# Shaping a helical minibinder against a DUF5753 domain

The target is a DUF5753 domain-containing protein from Streptomyces.

Target sequence: MAAHFEAALALEQQASVIREFALSFVPGILQTEAYADAVLRDAAYPPLGKEERARAVATRLDRARILTDPVNPVVWALIDEAVLRRPVGGPEVMADQIMHLVRLVEGERVRVHVVPLSLGGHPLMVSMVSLMWFEDQPPVVYVEALHTGTVHDEPALVERFQATYHLVLGDSLPQKESLALMRSIAKDYGHHE

Starting binder sequence: SRREKLFEKALEALKEHGDEGYDELKEAFDEWLKDPNNKEAFRIVFRVALKAIFSKYYSLYRI

The two are predicted to dock like this:
């Protein structure tokens, strides 16, 4: 486990830009400890033992070390509004998770755009994707499905994913409105100043 | 070098668990080592490493 994680992290750290689309859960690099614990408790199959879950949470939090570099990678997240309204871990955990996103955006380390429920359906809804750009390598796309993930590097396919992402980004809330909506949802969960 | 250590981490991960992709990555890595400044050789080994590592091991750590 540790060797595979270290290799994956080292490869991910080579990216200059990462653009994620979140359909179900807040992207892992943006998760709080309590949210990550709830995600793994609810979504891991076969179920993790308590000690194994604690190690997986620690590993996921280590991944956020990518964010400590102030320049690279540039991180964007398109987050479906449904992700924010699903109270993973309960209202208190979810409120803290949303305010963590707000702080990352205010600190200018991450860009977040919310895909509003009022848009209805859109082409990214079929799966979670992560687009990765590199300074001296062709871009790739990672597509995650239940119990599996696939990296695509064929140029025509990667370009189709990029076009899909840009189309949905263009229909999403601007960052300022995305922040306002995130604060409003956190308040609905019971967050107070 | 940092690039060599990057691919050595990937090779060790694949070898330790008997994973498919080890032979392909090893071949690309050895070819790149013949001329480490060759940009095309670097692109090939990097792409092979990404596919081998991310396709198999990244799933639970992405969400």
């Amino acid at each position: 486990m540790a060797a595979h994680f270290e290799a994956a992290l080292a490869l991910e750290q080579q990216a200059s830009v990462i653009r994620e689309f979140a359909l179900s859960f807040v992207p892992g690099i943006l998760q709080t400890e309590a949210y990550a614990d709830a995600v793994l408790r609810d979504a891991a199959y076969p179920p993790l033992g308590k000690e194994e879950r604690a190690r997986a949470v620690a590993t996921r939090l280590d991944r956020a070390r990518i964010l400590t570099d102030p320049v690279n990678p540039v991180v964007w997240a398109l987050i479906d509004e449904a992700v924010l309204r699903r109270p993973v871990g309960g209202p208190e955990v979810m409120a803290d998770q949303i305010m963590h996103l707000v702080r990352l955006v205010e600190g200018e380390r991450v860009r977040v755009h919310v895909v509003p429920l009022s848009l209805g359906g859109h082409p990214l809804m079929v799966s979670m994707v992560s687009l990765m750009w590199f300074e001296d390598q062709p871009p790739v796309v990672y597509v995650e499905a239940l119990h599996t993930g696939t990296v695509h590097d064929e140029p025509a396919l990667v370009e189709r994913f990029q076009a899909t992402y840009h189309l949905v980004l263009g229909d999403s809330l601007p960052q300022k409105e995305s922040l306002a909506l995130m604060r409003s949802i956190a308040k609905d969960y019971g967050h107070h100043e | 070098s940092r690039r060599e250590k990057l691919f050595e981490k990937a090779l060790e991960a694949l070898k330790e668990h008997g994973d498919e992709g080890y032979d392909e990555l090893k071949e690309a890595f050895d070819e790149w080592l013949k001329d480490p400044n060759n940009k095309e050789a670097f692109r090939i080994v990097f792409r092979v490493a990404l596919k081998a590592i991310f396709s198999k091991y990244y799933s639970l750590y992405r969400i």

The starting design is a three-helix minibinder that meets the target with its first and third helices and its C-terminal tail. Binder Leu6, Phe46, Ala49, Leu50 and Ile53 gather around target Leu11, while binder Phe54 reaches across to target Met132, Tyr142 and Val151. Salt bridges join binder Arg3 to target Asp136, and binder Arg47 and Lys51 to target Asp153.

All structures and binding changes here are computed predictions, not measurements. Each variant is compared with the parent sequence, the best design up to that point. Substitutions are always in the binder.

## Ala49Ile

Under Ala49Ile, predicted binding to the target is worse. The parent's alanine, on the third helix, rests against target Leu11. Isoleucine is also hydrophobic, but its branched side chain may need more room than the site offers. The variant has no reliable pose to confirm this, and it is set aside.

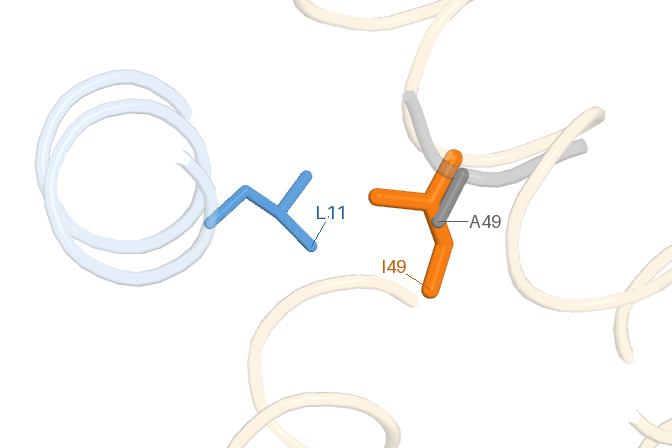
Ala49Ile beside target Leu11, with the old side chain in gray, the new one in orange and target residues in blue. The close-ups each come from a single predicted structure, whose polar contacts are dashed; the description keeps to bonds found in a majority of the models.

## Leu50Trp + Arg62Trp

With Leu50Trp + Arg62Trp, the binder is predicted to underperform the parent sequence. Leu50 sits against target Leu11 and Val140, while Arg62, in the tail, forms salt bridges with target Glu12 and Glu20. Tryptophan could crowd the first site and removes the charge at the second. The complex is too uncertain to interpret, and neither substitution can be blamed alone.

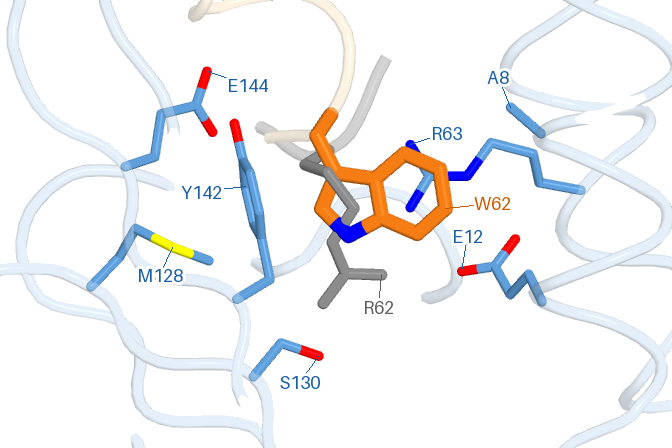
Arg62Trp among target residues including Glu12, Arg63, Tyr142 and Glu144.

## Ala49Lys

The Ala49Lys variant, modelled with the target, appears to be a far weaker binder and finds no dependable pose. Lysine brings both length and charge next to target Leu11, and burying a charge is costly. Taken with the isoleucine result, this suggests that position 49 suits a small, nonpolar side chain.

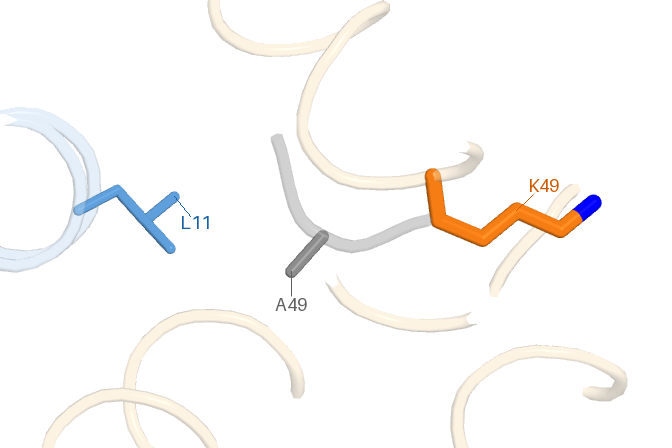
Ala49Lys near target Leu11, with the variant superimposed on the parent's pose.

## Phe42Pro + Arg43Gln + Arg62Gln

With Phe42Pro + Arg43Gln + Arg62Gln introduced, predicted affinity falls sharply. In the parent, Phe42 and Arg43 lie against the target loop around Gln137, and Arg62 pairs with target glutamates. Proline may disturb the third helix, and the glutamines remove two positive charges. The variant's placement is unresolved, and the three effects cannot be separated.

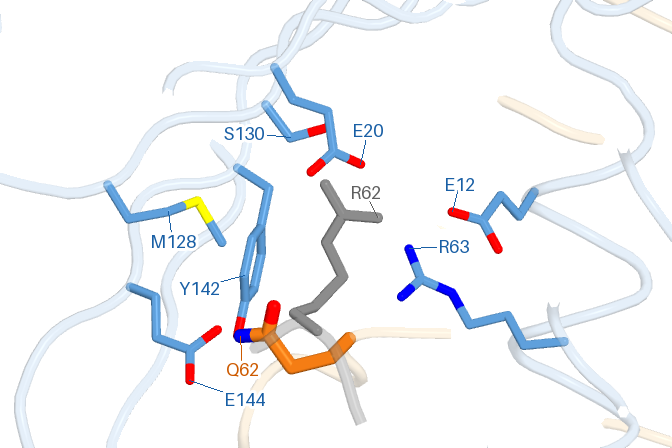
Arg62Gln near target Glu12, Glu20 and Glu144, with the variant overlaid on the parent's pose.

## Leu6Phe + Ala10Phe

Under Leu6Phe + Ala10Phe, computed binding is worse. On the binder's first helix, Leu6 nestles against target Ala10, Leu11 and Gln14, while binder Ala10 only grazes target Ala7. Two aromatic rings may be too much for these facing helices, although no trustworthy pose shows whether either clashes.

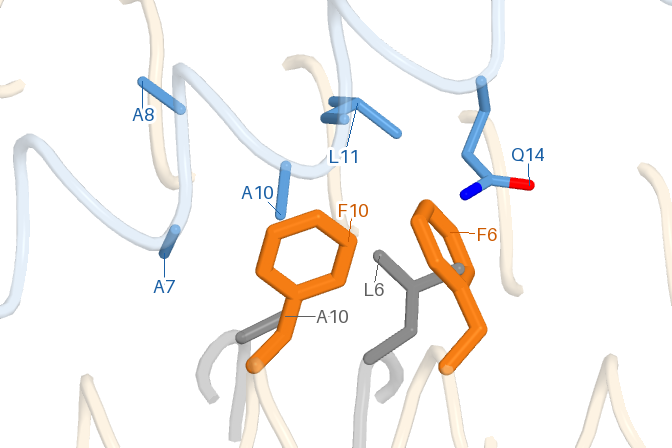
Leu6Phe + Ala10Phe opposite target Ala7, Ala8, Ala10, Leu11 and Gln14.

## Arg62Asn

With Arg62Asn, the binder is expected to perform like the parent sequence. The salt bridges to target Glu12 and Glu20 disappear, as does an unfavorable approach to the like-charged target Arg63. Asparagine instead hydrogen bonds to target Arg63 and Glu144, and its backbone bonds to that of target Gly28. One polar network apparently stands in for another. The starting design remains the parent.

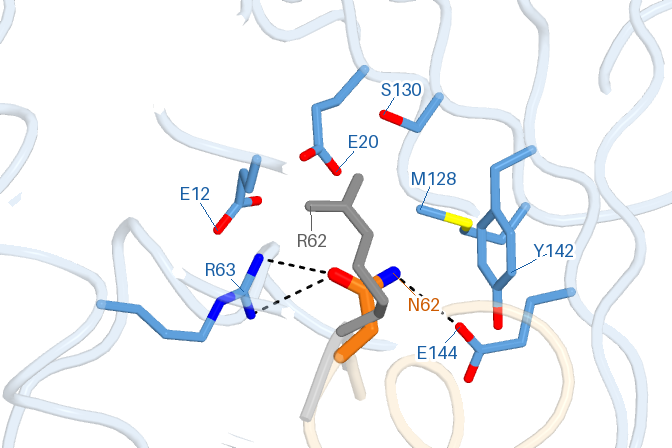
Arg62Asn surrounded by target Glu12, Glu20, Arg63 and Glu144.

## Phe7Leu + Ser59His

The Phe7Leu + Ser59His variant is modelled as a stronger binder and becomes the parent sequence. Position 7 has no steady target contact before or after. Ser59, late in the third helix, offers a hydrogen bond to target Glu144, whereas histidine lies against target Glu144, His147 and Thr148 and makes a backbone hydrogen bond to target Tyr142. Binder Tyr58 also gains contacts, while Ala49 loses its contact with target Leu11. The broader reach of the histidine ring is a plausible cause, but Phe7Leu could contribute indirectly.

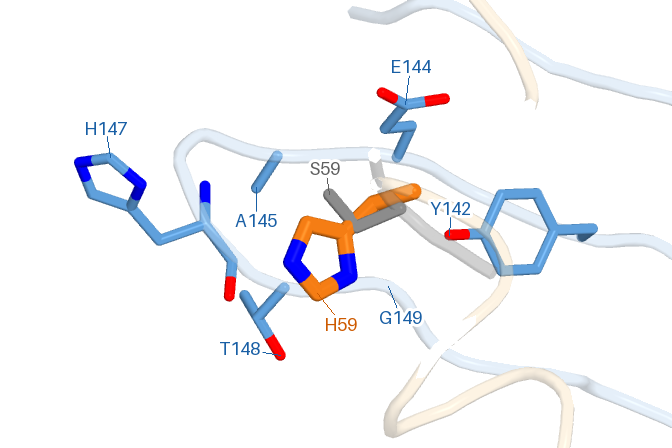
Ser59His beside target Tyr142, Glu144, His147 and Thr148.

## Ala13Lys

With Ala13Lys introduced, predicted affinity drops steeply, and the parent is kept. Ala13 lies on the first helix against target Ala3 and His4. Such close helix contact probably leaves little space for a long, charged side chain, though the variant gives no credible pose to inspect.

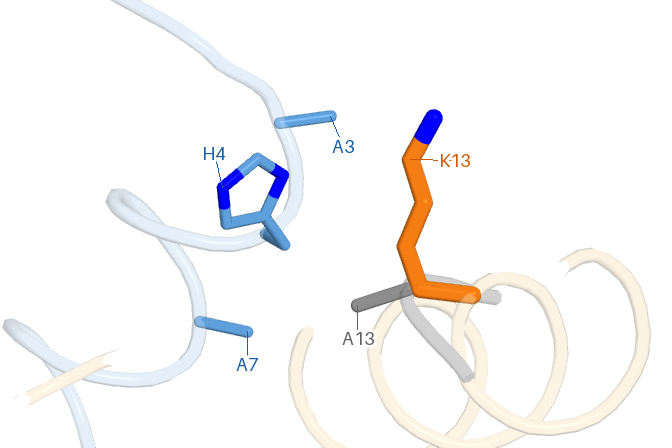
Ala13Lys facing target Ala3, His4 and Ala7.

## Tyr58Gly

Under Tyr58Gly, predicted binding is essentially unaffected. The tyrosine hydrogen bonds to target Glu12 and Arg63 and leans on target Met132 and Tyr142, while glycine hardly reaches the target. Binder Arg62 trades its salt bridge to target Glu144 for one to Glu12, but the contacts do not really explain why so much can be lost at no apparent cost. The parent keeps Tyr58.

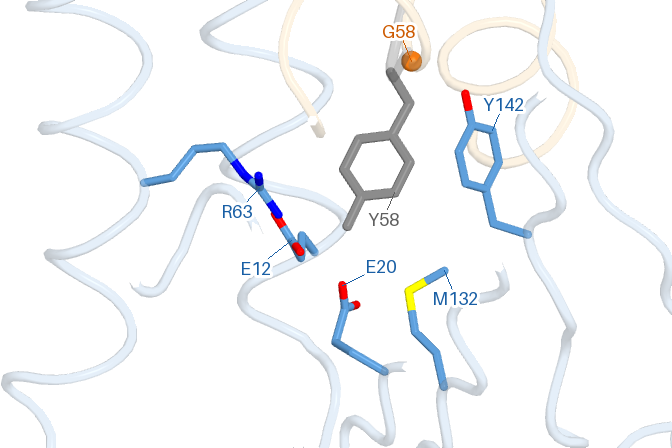
Tyr58Gly near target Glu12, Arg63, Met132 and Tyr142.

## Ser55Asn

With Ser55Asn, the binder is predicted to outperform the parent sequence, and the substitution is carried forward. Serine, on the third helix, only brushes the target strand from Gly149 to Val151. Asparagine forms a hydrogen bond to the backbone of target Val151. Its longer amide side chain seems to span a gap that serine leaves open, outweighing small losses such as the contact between binder Phe42 and target Gln137.

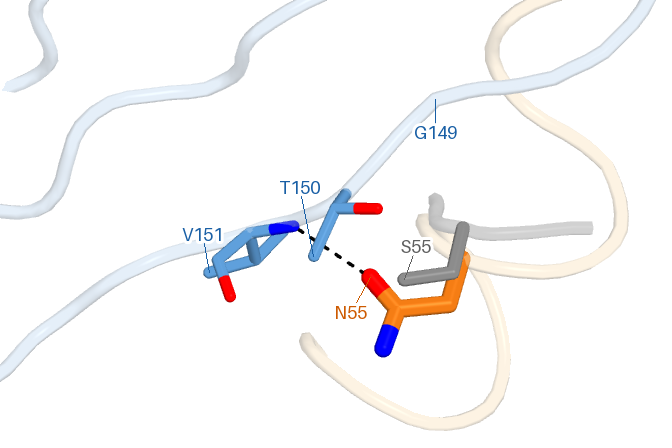
Ser55Asn alongside target Gly149, Thr150 and Val151.

## Arg62Phe

The Arg62Phe variant appears in the model to be a weaker binder, so arginine stays. In this parent, Arg62 forms salt bridges with target Glu20 and Glu144 and a backbone hydrogen bond with target Gly28. Phenylalanine gives these up to lie against target Ala8, Glu12 and Arg63, and binder Phe54 and His59 each lose a contact. Since asparagine is tolerated in the starting design, the site probably needs hydrogen bonding more than positive charge.

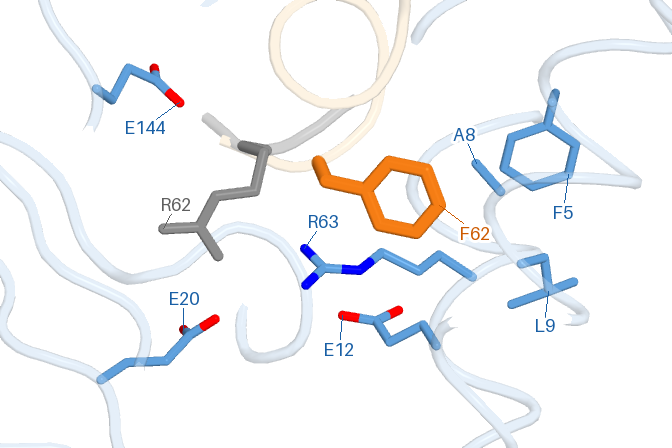
Arg62Phe among target Ala8, Glu12, Glu20, Arg63 and Glu144.

## Leu33Met + Ile63Leu

With Leu33Met + Ile63Leu introduced, predicted affinity holds steady, and neither is adopted. Position 33, on the second helix, stays out of steady contact with the target. At the C-terminus, leucine keeps isoleucine's contact with target Phe25 and its backbone hydrogen bond to target Arg60, while exchanging target Met128 and Glu144 for Val39.

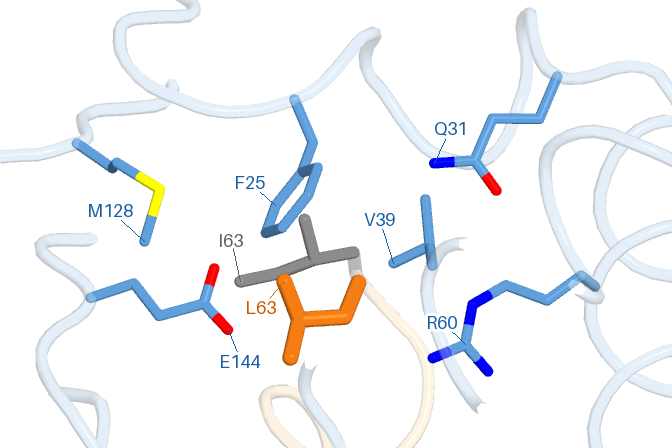
Ile63Leu near target Phe25, Val39, Arg60 and Met128.

## Ile63Leu

Under Ile63Leu alone, computed binding is about the same, and the parent stands. Leucine again preserves the interactions with target Phe25 and Arg60, this time touching target Ala43 in place of Met128 and Glu144. The patch seems to accept either shape of aliphatic side chain.

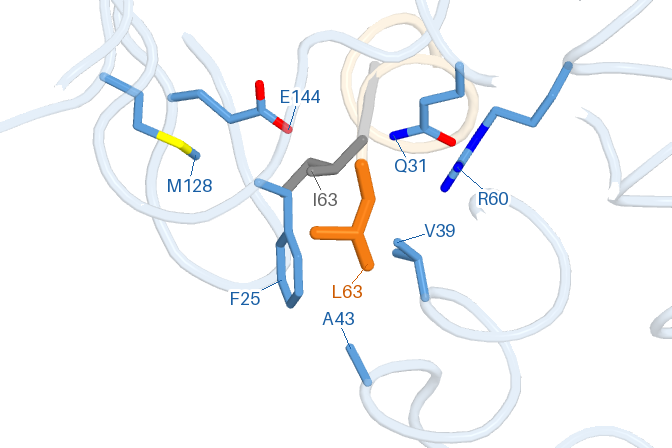
Ile63Leu with target Phe25, Ala43, Arg60 and Met128.

## Ala10Val + His17Leu + Asn38Asp

With Ala10Val + His17Leu + Asn38Asp, the binder is predicted to outperform the parent sequence, and all three are carried forward. Where alanine only skims target Ala7, valine reaches target Leu11. Leu17 rests on target His4 as the histidine does, and loop position 38 makes no steady target contact in either form. Binder Leu50 and Phe42 regain contacts with target Leu11 and Gln137, respectively, while binder Ala13 loses target His4. Fuller hydrophobic packing around target Leu11 is a reasonable explanation, but no variant isolates one substitution.

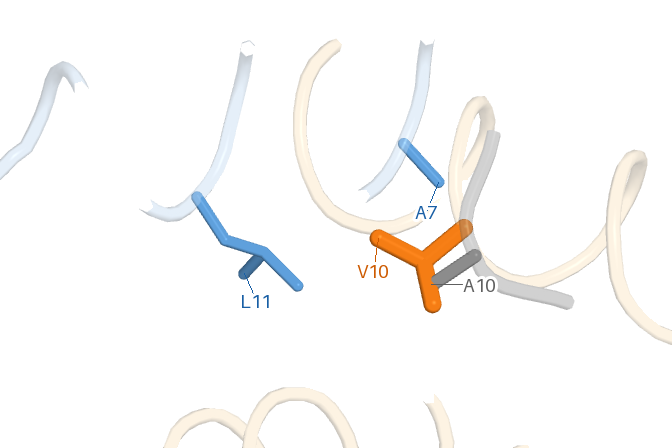
Ala10Val opposite target Ala7 and Leu11.

## Ile63Leu in the new parent

This Ile63Leu variant, modelled with the target, seems no different as a binder. Leucine retains target Phe25 and the backbone bond to target Arg60, replacing target Met128 with Val39 and Ala43. Binder His59 and Arg62 each lose a contact without evident cost. Isoleucine is kept.

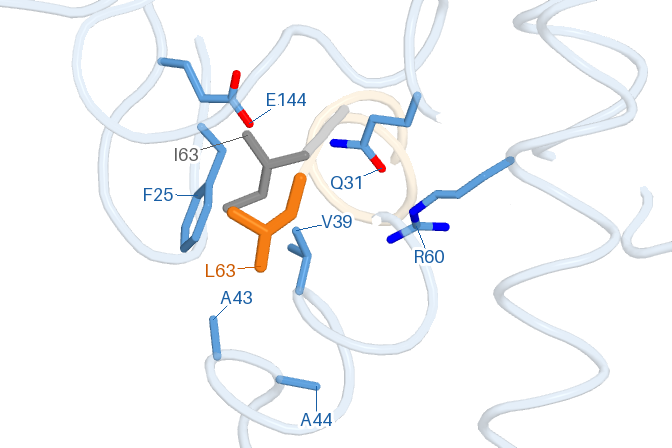
Ile63Leu beside target Phe25, Val39, Ala43 and Arg60.

## The resulting design

The best design carries Phe7Leu + Ala10Val + His17Leu + Asn38Asp + Ser55Asn + Ser59His. It is predicted to bind far better than the starting design, with a confidently modelled interface.

Final binder sequence: SRREKLLEKVLEALKELGDEGYDELKEAFDEWLKDPNDKEAFRIVFRVALKAIFNKYYHLYRI

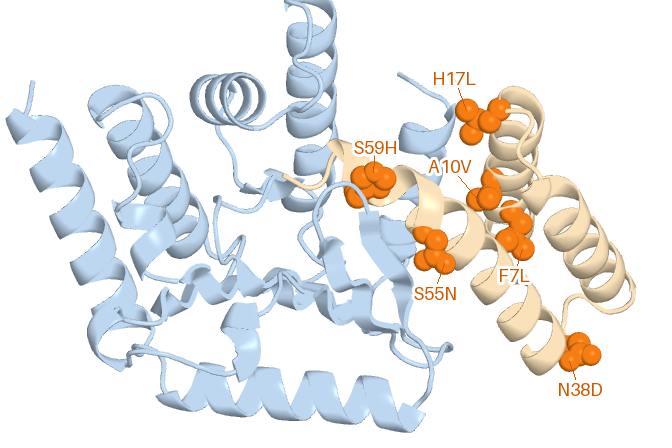
The final complex, with the target in pale blue, the binder in pale orange and side chains that differ from the start as orange spheres.

## What this target wants from a binder

The predictions favor a closely fitted hydrophobic face around target Leu11, supplied by binder Leu6, Val10, Phe46, Leu50, Ile53 and Phe54. At its edges, binder Arg3, Arg47 and Lys51 pair with target aspartates. Several of these positions are never varied, so their importance is inferred from contacts alone.

Toward the C-terminus, the models favor polar side chains that reach the target's strands and the adjoining loop: asparagine at binder position 55 and, on less direct evidence, histidine at 59. Position 62 takes arginine or asparagine, position 63 takes isoleucine or leucine, and Tyr58 appears dispensable despite its contacts.

The predictions argue against lysine in place of the binder's alanines at 13 and 49, isoleucine at 49, and phenylalanine at 62. Combinations that place bulky aromatics at 6 and 10 or at 50 and 62, or that include proline at 42, also fare poorly, although the individual culprits remain unknown.